Q: The target is a Dabb family protein from an unclassified Aureispira, possibly a single domain of it, and the binder is a nanobody.

Target sequence: MGCKLEKMLRHIVLFKIFDPEHNIPKAMAFFYTLPEIEEVQHFSLQQDQDSILLYTEFESKAALKIYLEHDIHTEVKRNTERLIEEKKIFDF

Starting nanobody: QVQLVESGGGLVQAGGSLRLSCTASGRTFSLIAIAWFRQAPGKERDRVSAIYLEGDVPWYHDSVKGRFTISRDNAKNTVYLQMNSLKPEDTAVYYCAAMDRTEIRPGRPYSYWGQGTQVTVSS

Predicted structure:
Amino acid sequence: MGCKLEKMLRHIVLFKIFDPEHNIPKAMAFFYTLPEIEEVQHFSLQQDQDSILLYTEFESKAALKIYLEHDIHTEVKRNTERLIEEKKIFDF
Amino acid sequence: QVQLVESGGGLVQAGGSLRLSCTASGRTFSLIAIAWFRQAPGKERDRVSAIYLEGDVPWYHDSVKGRFTISRDNAKNTVYLQMNSLKPEDTAVYYCAAMDRTEIRPGRPYSYWGQGTQVTVSS
């Protein structure tokens, strides 16, 4: 009761994937490495025919920044960027 | 709820080969990945290879790429790590681990672990 707790920061990314039948499994494999990053407080992936929804939660904007700059995240981005046709980011 | 049983470790001379096996049993329907980790004395535990079970998509650490091959026999619920051209620096305890889509924990996404198997590569 003595400290104010902030609501978790939600970082949500919708990816549209080129050639989804072949590339969604590849992208999913890399995305499943992201929860190894300690700052990720919640993690889920959903998919449909041509898209992946990545749901993450963080304690703060500082924690999100550490996640985005983490070596694991950089490796995932490097290996998936060519598979991604479009992405939209929703932070709230 | 899931048990992982490793086998195939041992002593081998440099340049030799070993095949590790990891058999999963129990409530395996929600497993999404099987990974091999290794830990040498005084070192951090490192992920060596993994296989994403939907589509059998492999991943390899750069230090083992071209020498190790991960594969799966779905009928046997078994994942193999074929280790070729072994080097003394590959000496470690090797652990099989599984990620369950219903139990992905922050920082520790692998919920199930085997007891480990020793691999020793002599020069």

How does the starting design sit?

A: All structures and binding effects here are computational predictions, not experimental measurements. Numbering runs sequentially along each chain, without an antibody scheme.

The nanobody covers a largely helical patch. Its I32 (CDR1), Y52 (CDR2), and M99 and I104 (CDR3) gather around target Y32, while its Y52 and V57 cover target P25 and A29. CDR3 also reaches target P35 and the strand residues Q41 and F43. Framework R47 forms a salt bridge with target E36.

Q: Would you keep the M99Q variant or drop it?

A: Drop it; predicted binding suffers badly. Methionine rests against target Y32, and with glutamine no reliable pose emerges. A polar amide is probably a poor substitute for a greasy side chain beside that ring.

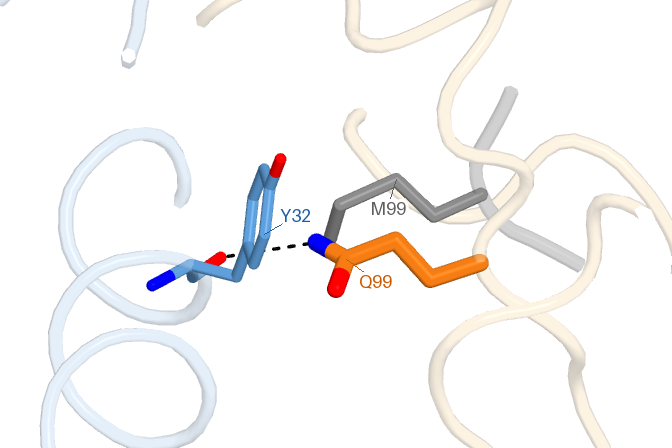
M99Q beside target Y32, with the old side chain gray, the new one orange and target residues blue. Only one of the repeated predictions is pictured each time, with dashes for its possible hydrogen bonds; the description keeps to bonds found in a majority of the models.

Q: Would A33M, Y52L and Y110W together hurt how this binder sticks?

A: No, they should help greatly, and this becomes the running best. In CDR1, M33 reaches target Y32, where alanine had no steady contact. L52 keeps target Y32 but gives up P25, M28 and A29. In CDR3, W110 hydrogen-bonds to target E36, which tyrosine only grazed, and binder D62 gains a salt bridge with target R78. Added packing and polar bonds may outweigh the losses, but no mutation can be credited alone.

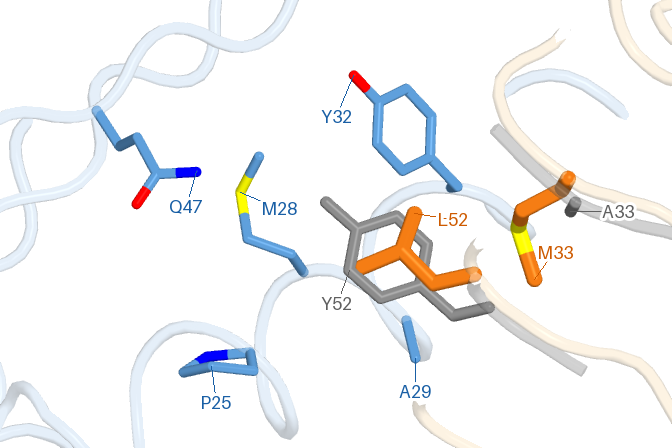
Y52L and A33M with target P25, M28, A29, Y32 and Q47.

Q: Rank W59L against the running best: which binds more strongly?

A: The variant appears stronger and takes over. At this CDR2 position, tryptophan lies against target F30, whereas leucine touches both A29 and F30. Binder L52 and V57 also gain contact with target A29, so the smaller side chain may let the loop settle closer to the helix.

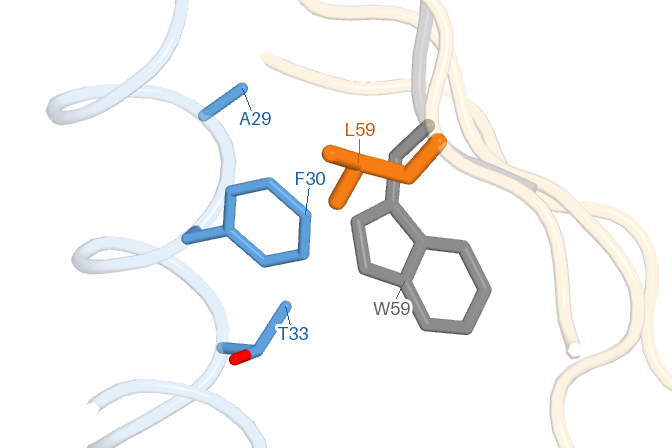
W59L with target A29, F30 and T33.

Q: Say we engineer L52P into the binder. Gain, loss, or no real change?

A: A predicted loss. Leucine covers target A29 and Y32, but proline only brushes A29, and binder V57 loses target P25 and A29. Proline's constrained backbone may distort CDR2.

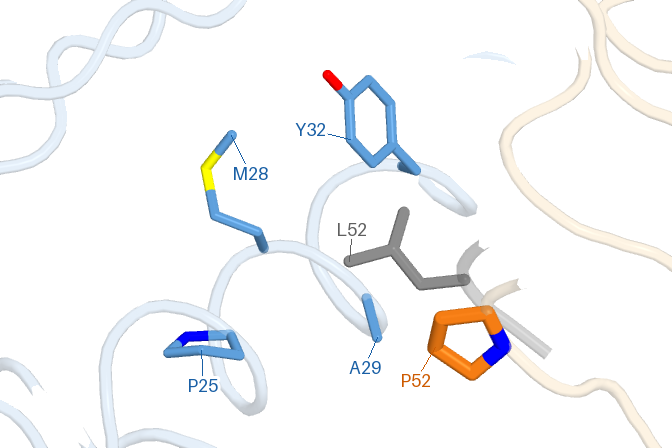
L52P with target P25, M28, A29 and Y32.

Q: Characterise the effect of L52I, L59M and I104V.

A: Very unfavourable in the prediction. The original residues cover target A29, F30, Y32, P35 and F43, and the variant finds no convincing pose. All the replacements remain hydrophobic, so shape may matter, though the culprit is unclear.

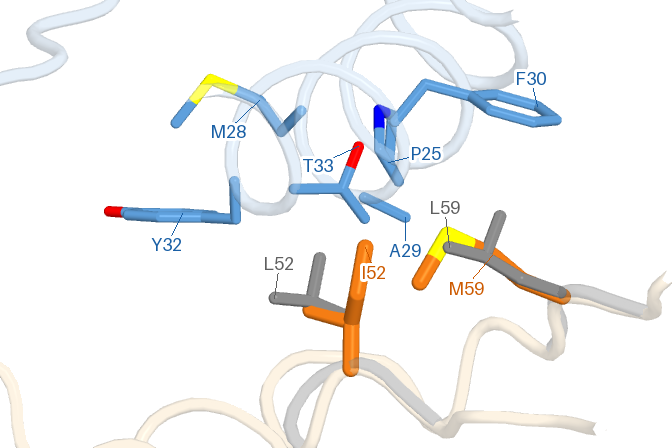
L52I and L59M laid onto the earlier pose, with target P25, M28, A29, F30, Y32 and T33.

Q: Relative to the running best, is the I32L, E54R, V57L variant tighter or looser?

A: Much looser, as modelled. Binder position 32 loses its hold on target Y32, and L57 keeps target P25 and K26 but loses A29. Position 54 in CDR2 hardly meets target Q47 with either charge. Contacts appear elsewhere, including binder R101 on target Y32, but apparently cannot compensate.

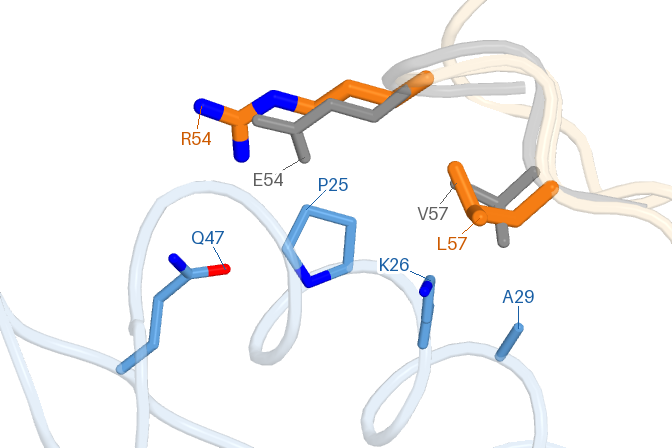
V57L and E54R with target P25, K26, A29 and Q47.

Q: Keep or drop I104F, P109V and W110N?

A: Drop them; predicted binding falls sharply. F104 still meets target P35 and F43, and V109 still meets P35 and E36. However, N110 loses the hydrogen bond to target E36, and binder G107 loses its backbone bond to target P35. Asparagine may be too short, and replacing proline may loosen CDR3.

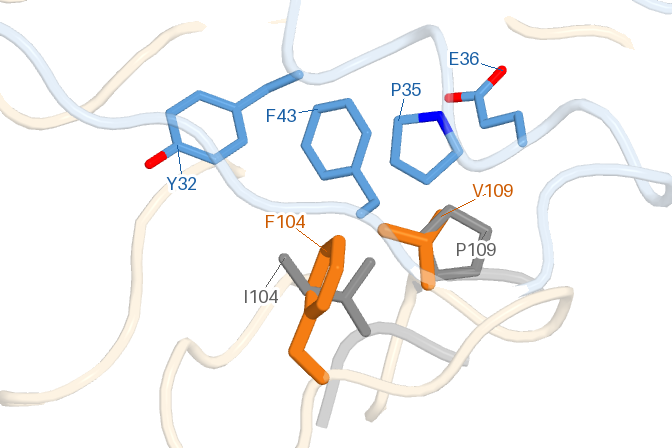
I104F and P109V with target Y32, P35, E36 and F43.

Q: Would W110Y alone hurt?

A: No, likely no real effect, so W110 stays for now. Tyrosine also hydrogen-bonds to target E36 and rests against it. Either aromatic donor seems to serve, suggesting that Y110W contributed little to the earlier gain.

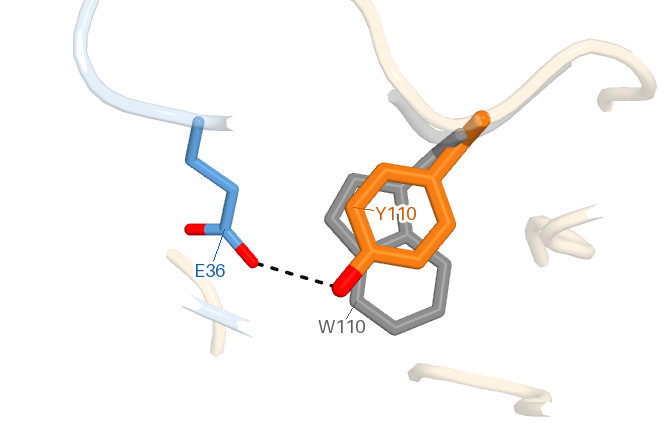
W110Y beside target E36.

Q: Which binds more strongly, the running best or a variant with M33L, L59Y and M99V?

A: The running best, by a wide predicted margin. Both methionines lean on target Y32, and L59 covers A29 and F30; the variant has no dependable pose. Shorter, branched side chains may miss the ring, or tyrosine may crowd the helix.

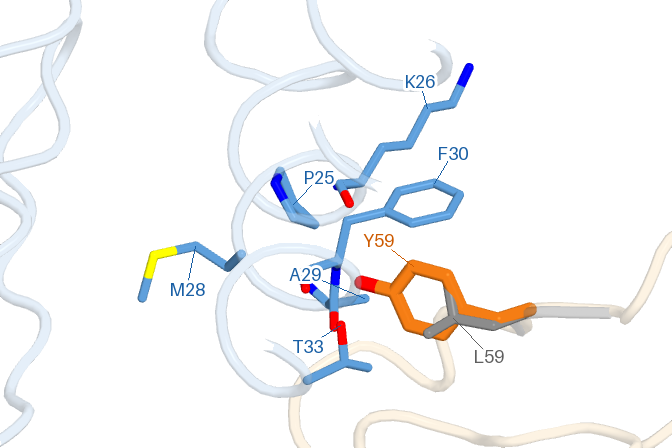
L59Y laid onto the earlier pose, with target P25, K26, M28, A29, F30 and T33.

Q: Say we introduce V57E, M99F and P106Y. Gain, loss, or no change?

A: A large predicted loss. No clear pose remains to replace V57's contacts with target P25, K26 and A29, M99's with Y32, or P106's with Q41. A charge on a mostly nonpolar patch and added aromatic bulk are both plausible causes.

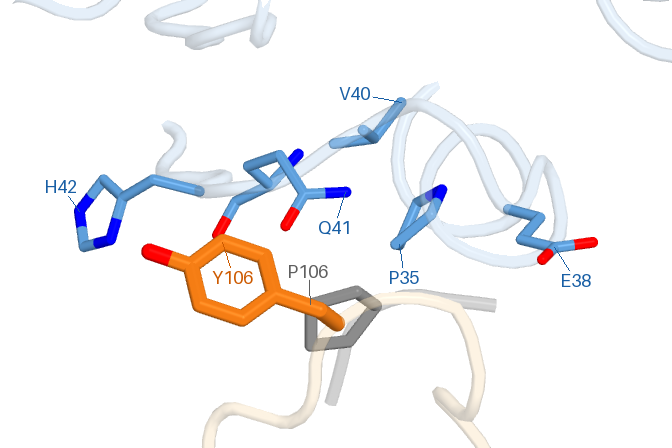
P106Y laid onto the earlier pose, with target P35, E38, V40, Q41 and H42.

Q: How would you characterise L52T, R105K and P106R?

A: Neutral: computed binding is about the same, so they aren't carried forward. T52 keeps target A29 but loses Y32, and R106 only skims Q41. Where binder R105 grazed target P35, K105 makes backbone hydrogen bonds with H42 and F43. These may offset the lost packing, and since they involve backbone, they needn't reflect a preference for lysine.

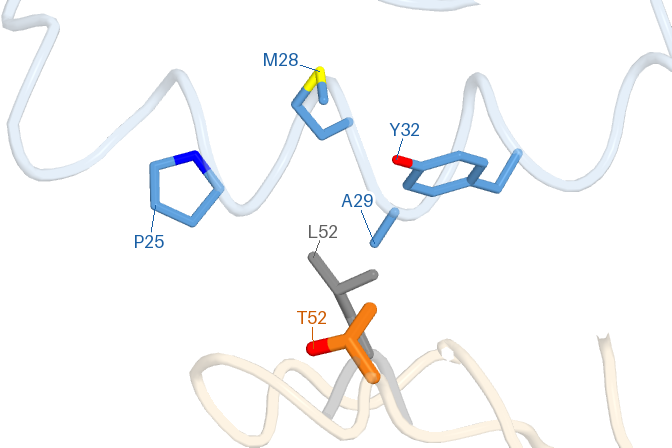
L52T with target P25, M28, A29 and Y32.

Q: Is the L52Y, R101P, W110Y variant tighter or looser?

A: Tighter, by prediction, and it becomes the running best. Restored Y52 spans target P25, M28, A29 and Y32, where leucine reached only A29 and Y32. In CDR3, P101 sits against target Y32, whereas arginine had no steady contact. Y110 keeps the bond to target E36, though binder G107 loses its backbone bond to P35. Since W110Y alone looks neutral, the gain probably comes from position 52, position 101 or both.

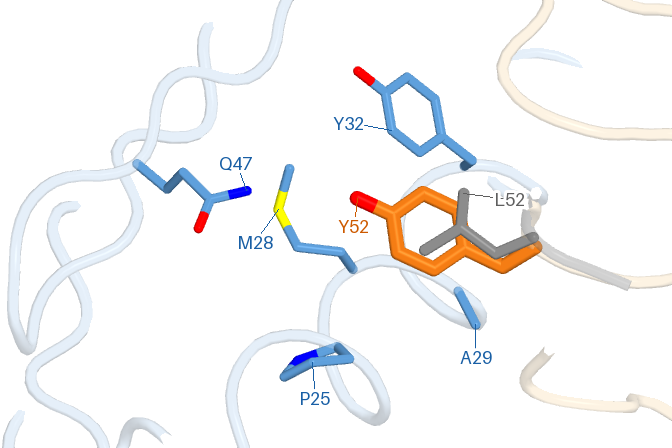
L52Y with target P25, M28, A29, Y32 and Q47.

Q: Would you keep or drop Y52R, L59P and P101L?

A: Drop them; binding is expected to suffer greatly. The original residues cover the target helix from P25 to Y32, and the variant yields no trustworthy pose. Charge against that surface, or moving prolines into and out of loops, could be responsible.

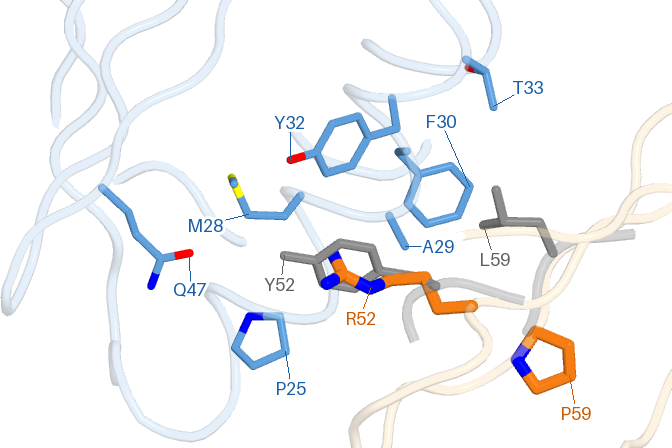
Y52R and L59P laid onto the earlier pose, with target P25, M28, A29, F30, Y32, T33 and Q47.

Q: Would M33W, Y52M and L59M hurt?

A: Yes, they're predicted to hurt. The pose shifts, and binder positions 33 and 52 both leave target Y32. W33 hydrogen-bonds to the backbone of target A29 and touches F30 and T33. M52 trades target P25 and M28 for K26 and F30, while M59 trades A29 for E75. Tryptophan's bulk may push the binder into a poorer fit despite the new contacts.

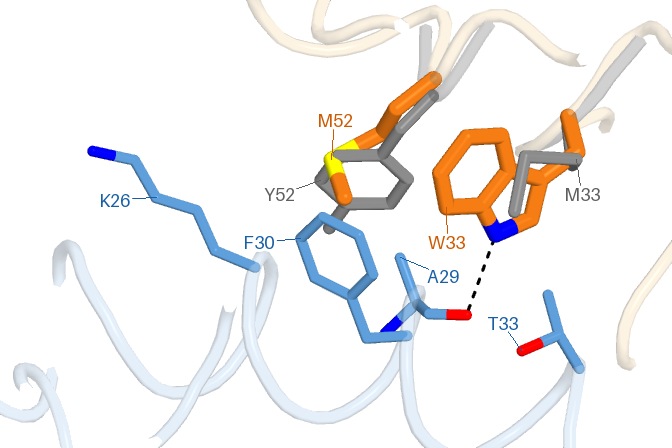
Y52M and M33W, with the old binder laid onto the new pose, beside target K26, A29, F30 and T33.

Q: Rank I104W against the running best.

A: They look equivalent in the prediction, so I104 stays. Tryptophan keeps target P35 and F43 and adds V40, Q41 and H42, but binder P101 loses target Y32. There seems to be room here, without a net reward for filling it.

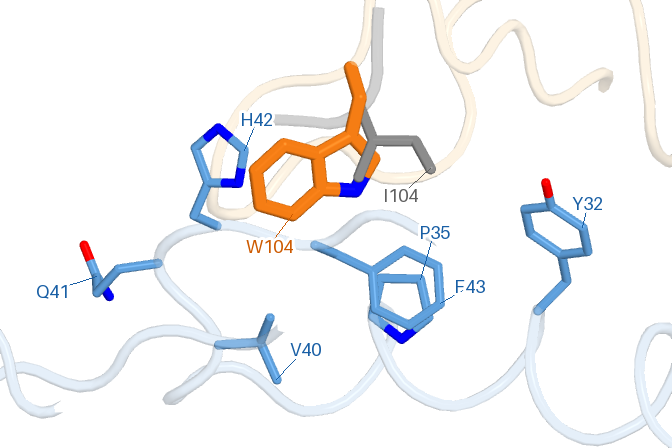
I104W with target Y32, P35, V40, Q41, H42 and F43.

Q: Say we make G107S. Gain, loss, or no change?

A: A large predicted loss. Glycine only grazes target P35, E38 and V40, yet serine leaves no credible pose. The contacts don't explain this; CDR3 may need a backbone conformation that glycine adopts more easily.

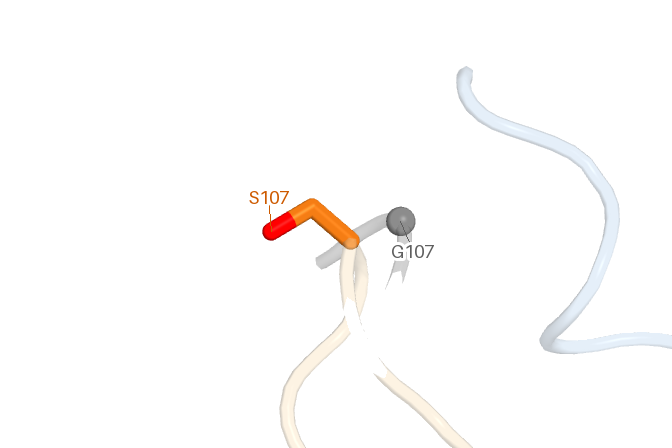
G107S laid onto the earlier pose, with no target residue close enough to draw.

Q: Characterise the effect of I32V, M33F and P109M.

A: Strongly unfavourable, as computed. V32 and F33 both still touch target Y32, and F33 adds T33. M109 keeps target P35 but exchanges E36 for V40. Binder P101 loses target Y32 and I104 loses P35, suggesting that CDR3 sits less well.

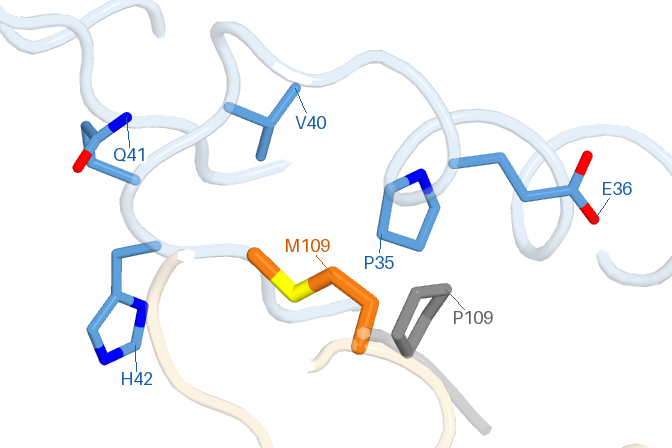
P109M with target P35, E36, V40, Q41 and H42.

Q: Which design comes out best overall?

A: The one from the L52Y, R101P, W110Y step. With positions 52 and 110 restored, it differs from the start by A33M, W59L and R101P. It is predicted to bind far better, and its interface is modelled with confidence.

Final nanobody: QVQLVESGGGLVQAGGSLRLSCTASGRTFSLIMIAWFRQAPGKERDRVSAIYLEGDVPLYHDSVKGRFTISRDNAKNTVYLQMNSLKPEDTAVYYCAAMDPTEIRPGRPYSYWGQGTQVTVSS

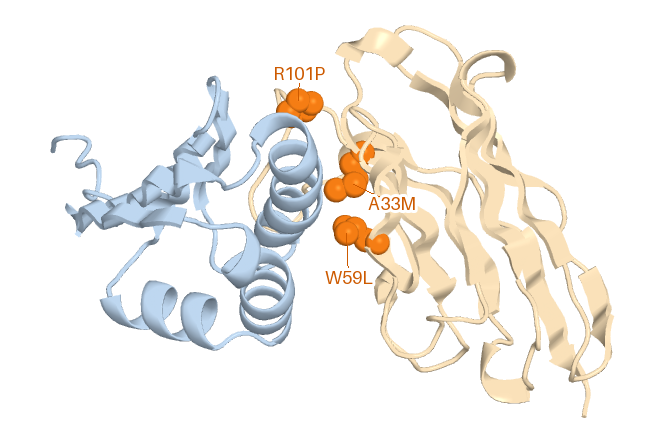
The final complex, with the target pale blue, the binder pale orange and side chains that differ from the start as orange spheres.

Q: What does this target want from a binder?

A: The predictions favour nonpolar packing around target Y32, supplied by binder I32, M33, Y52, M99 and P101. Along the same helix, they favour Y52 and V57 over target P25 and A29, and leucine rather than tryptophan at binder position 59, against A29 and F30.

Target E36 suits a salt bridge from binder R47 and an aromatic hydrogen-bond donor at 110, either tyrosine or tryptophan. Target P35 is covered by binder P109 and a hydrophobic residue at 104, where isoleucine and tryptophan perform alike.

The clearest things to avoid are glutamine at binder position 99, proline at 52 and serine in place of G107. Aromatics at 33 and replacements for P109 also fare poorly, but only in combinations, so those warnings are less certain. Extra contacts alone don't ensure better predicted binding, especially when the packing on target Y32 is disturbed.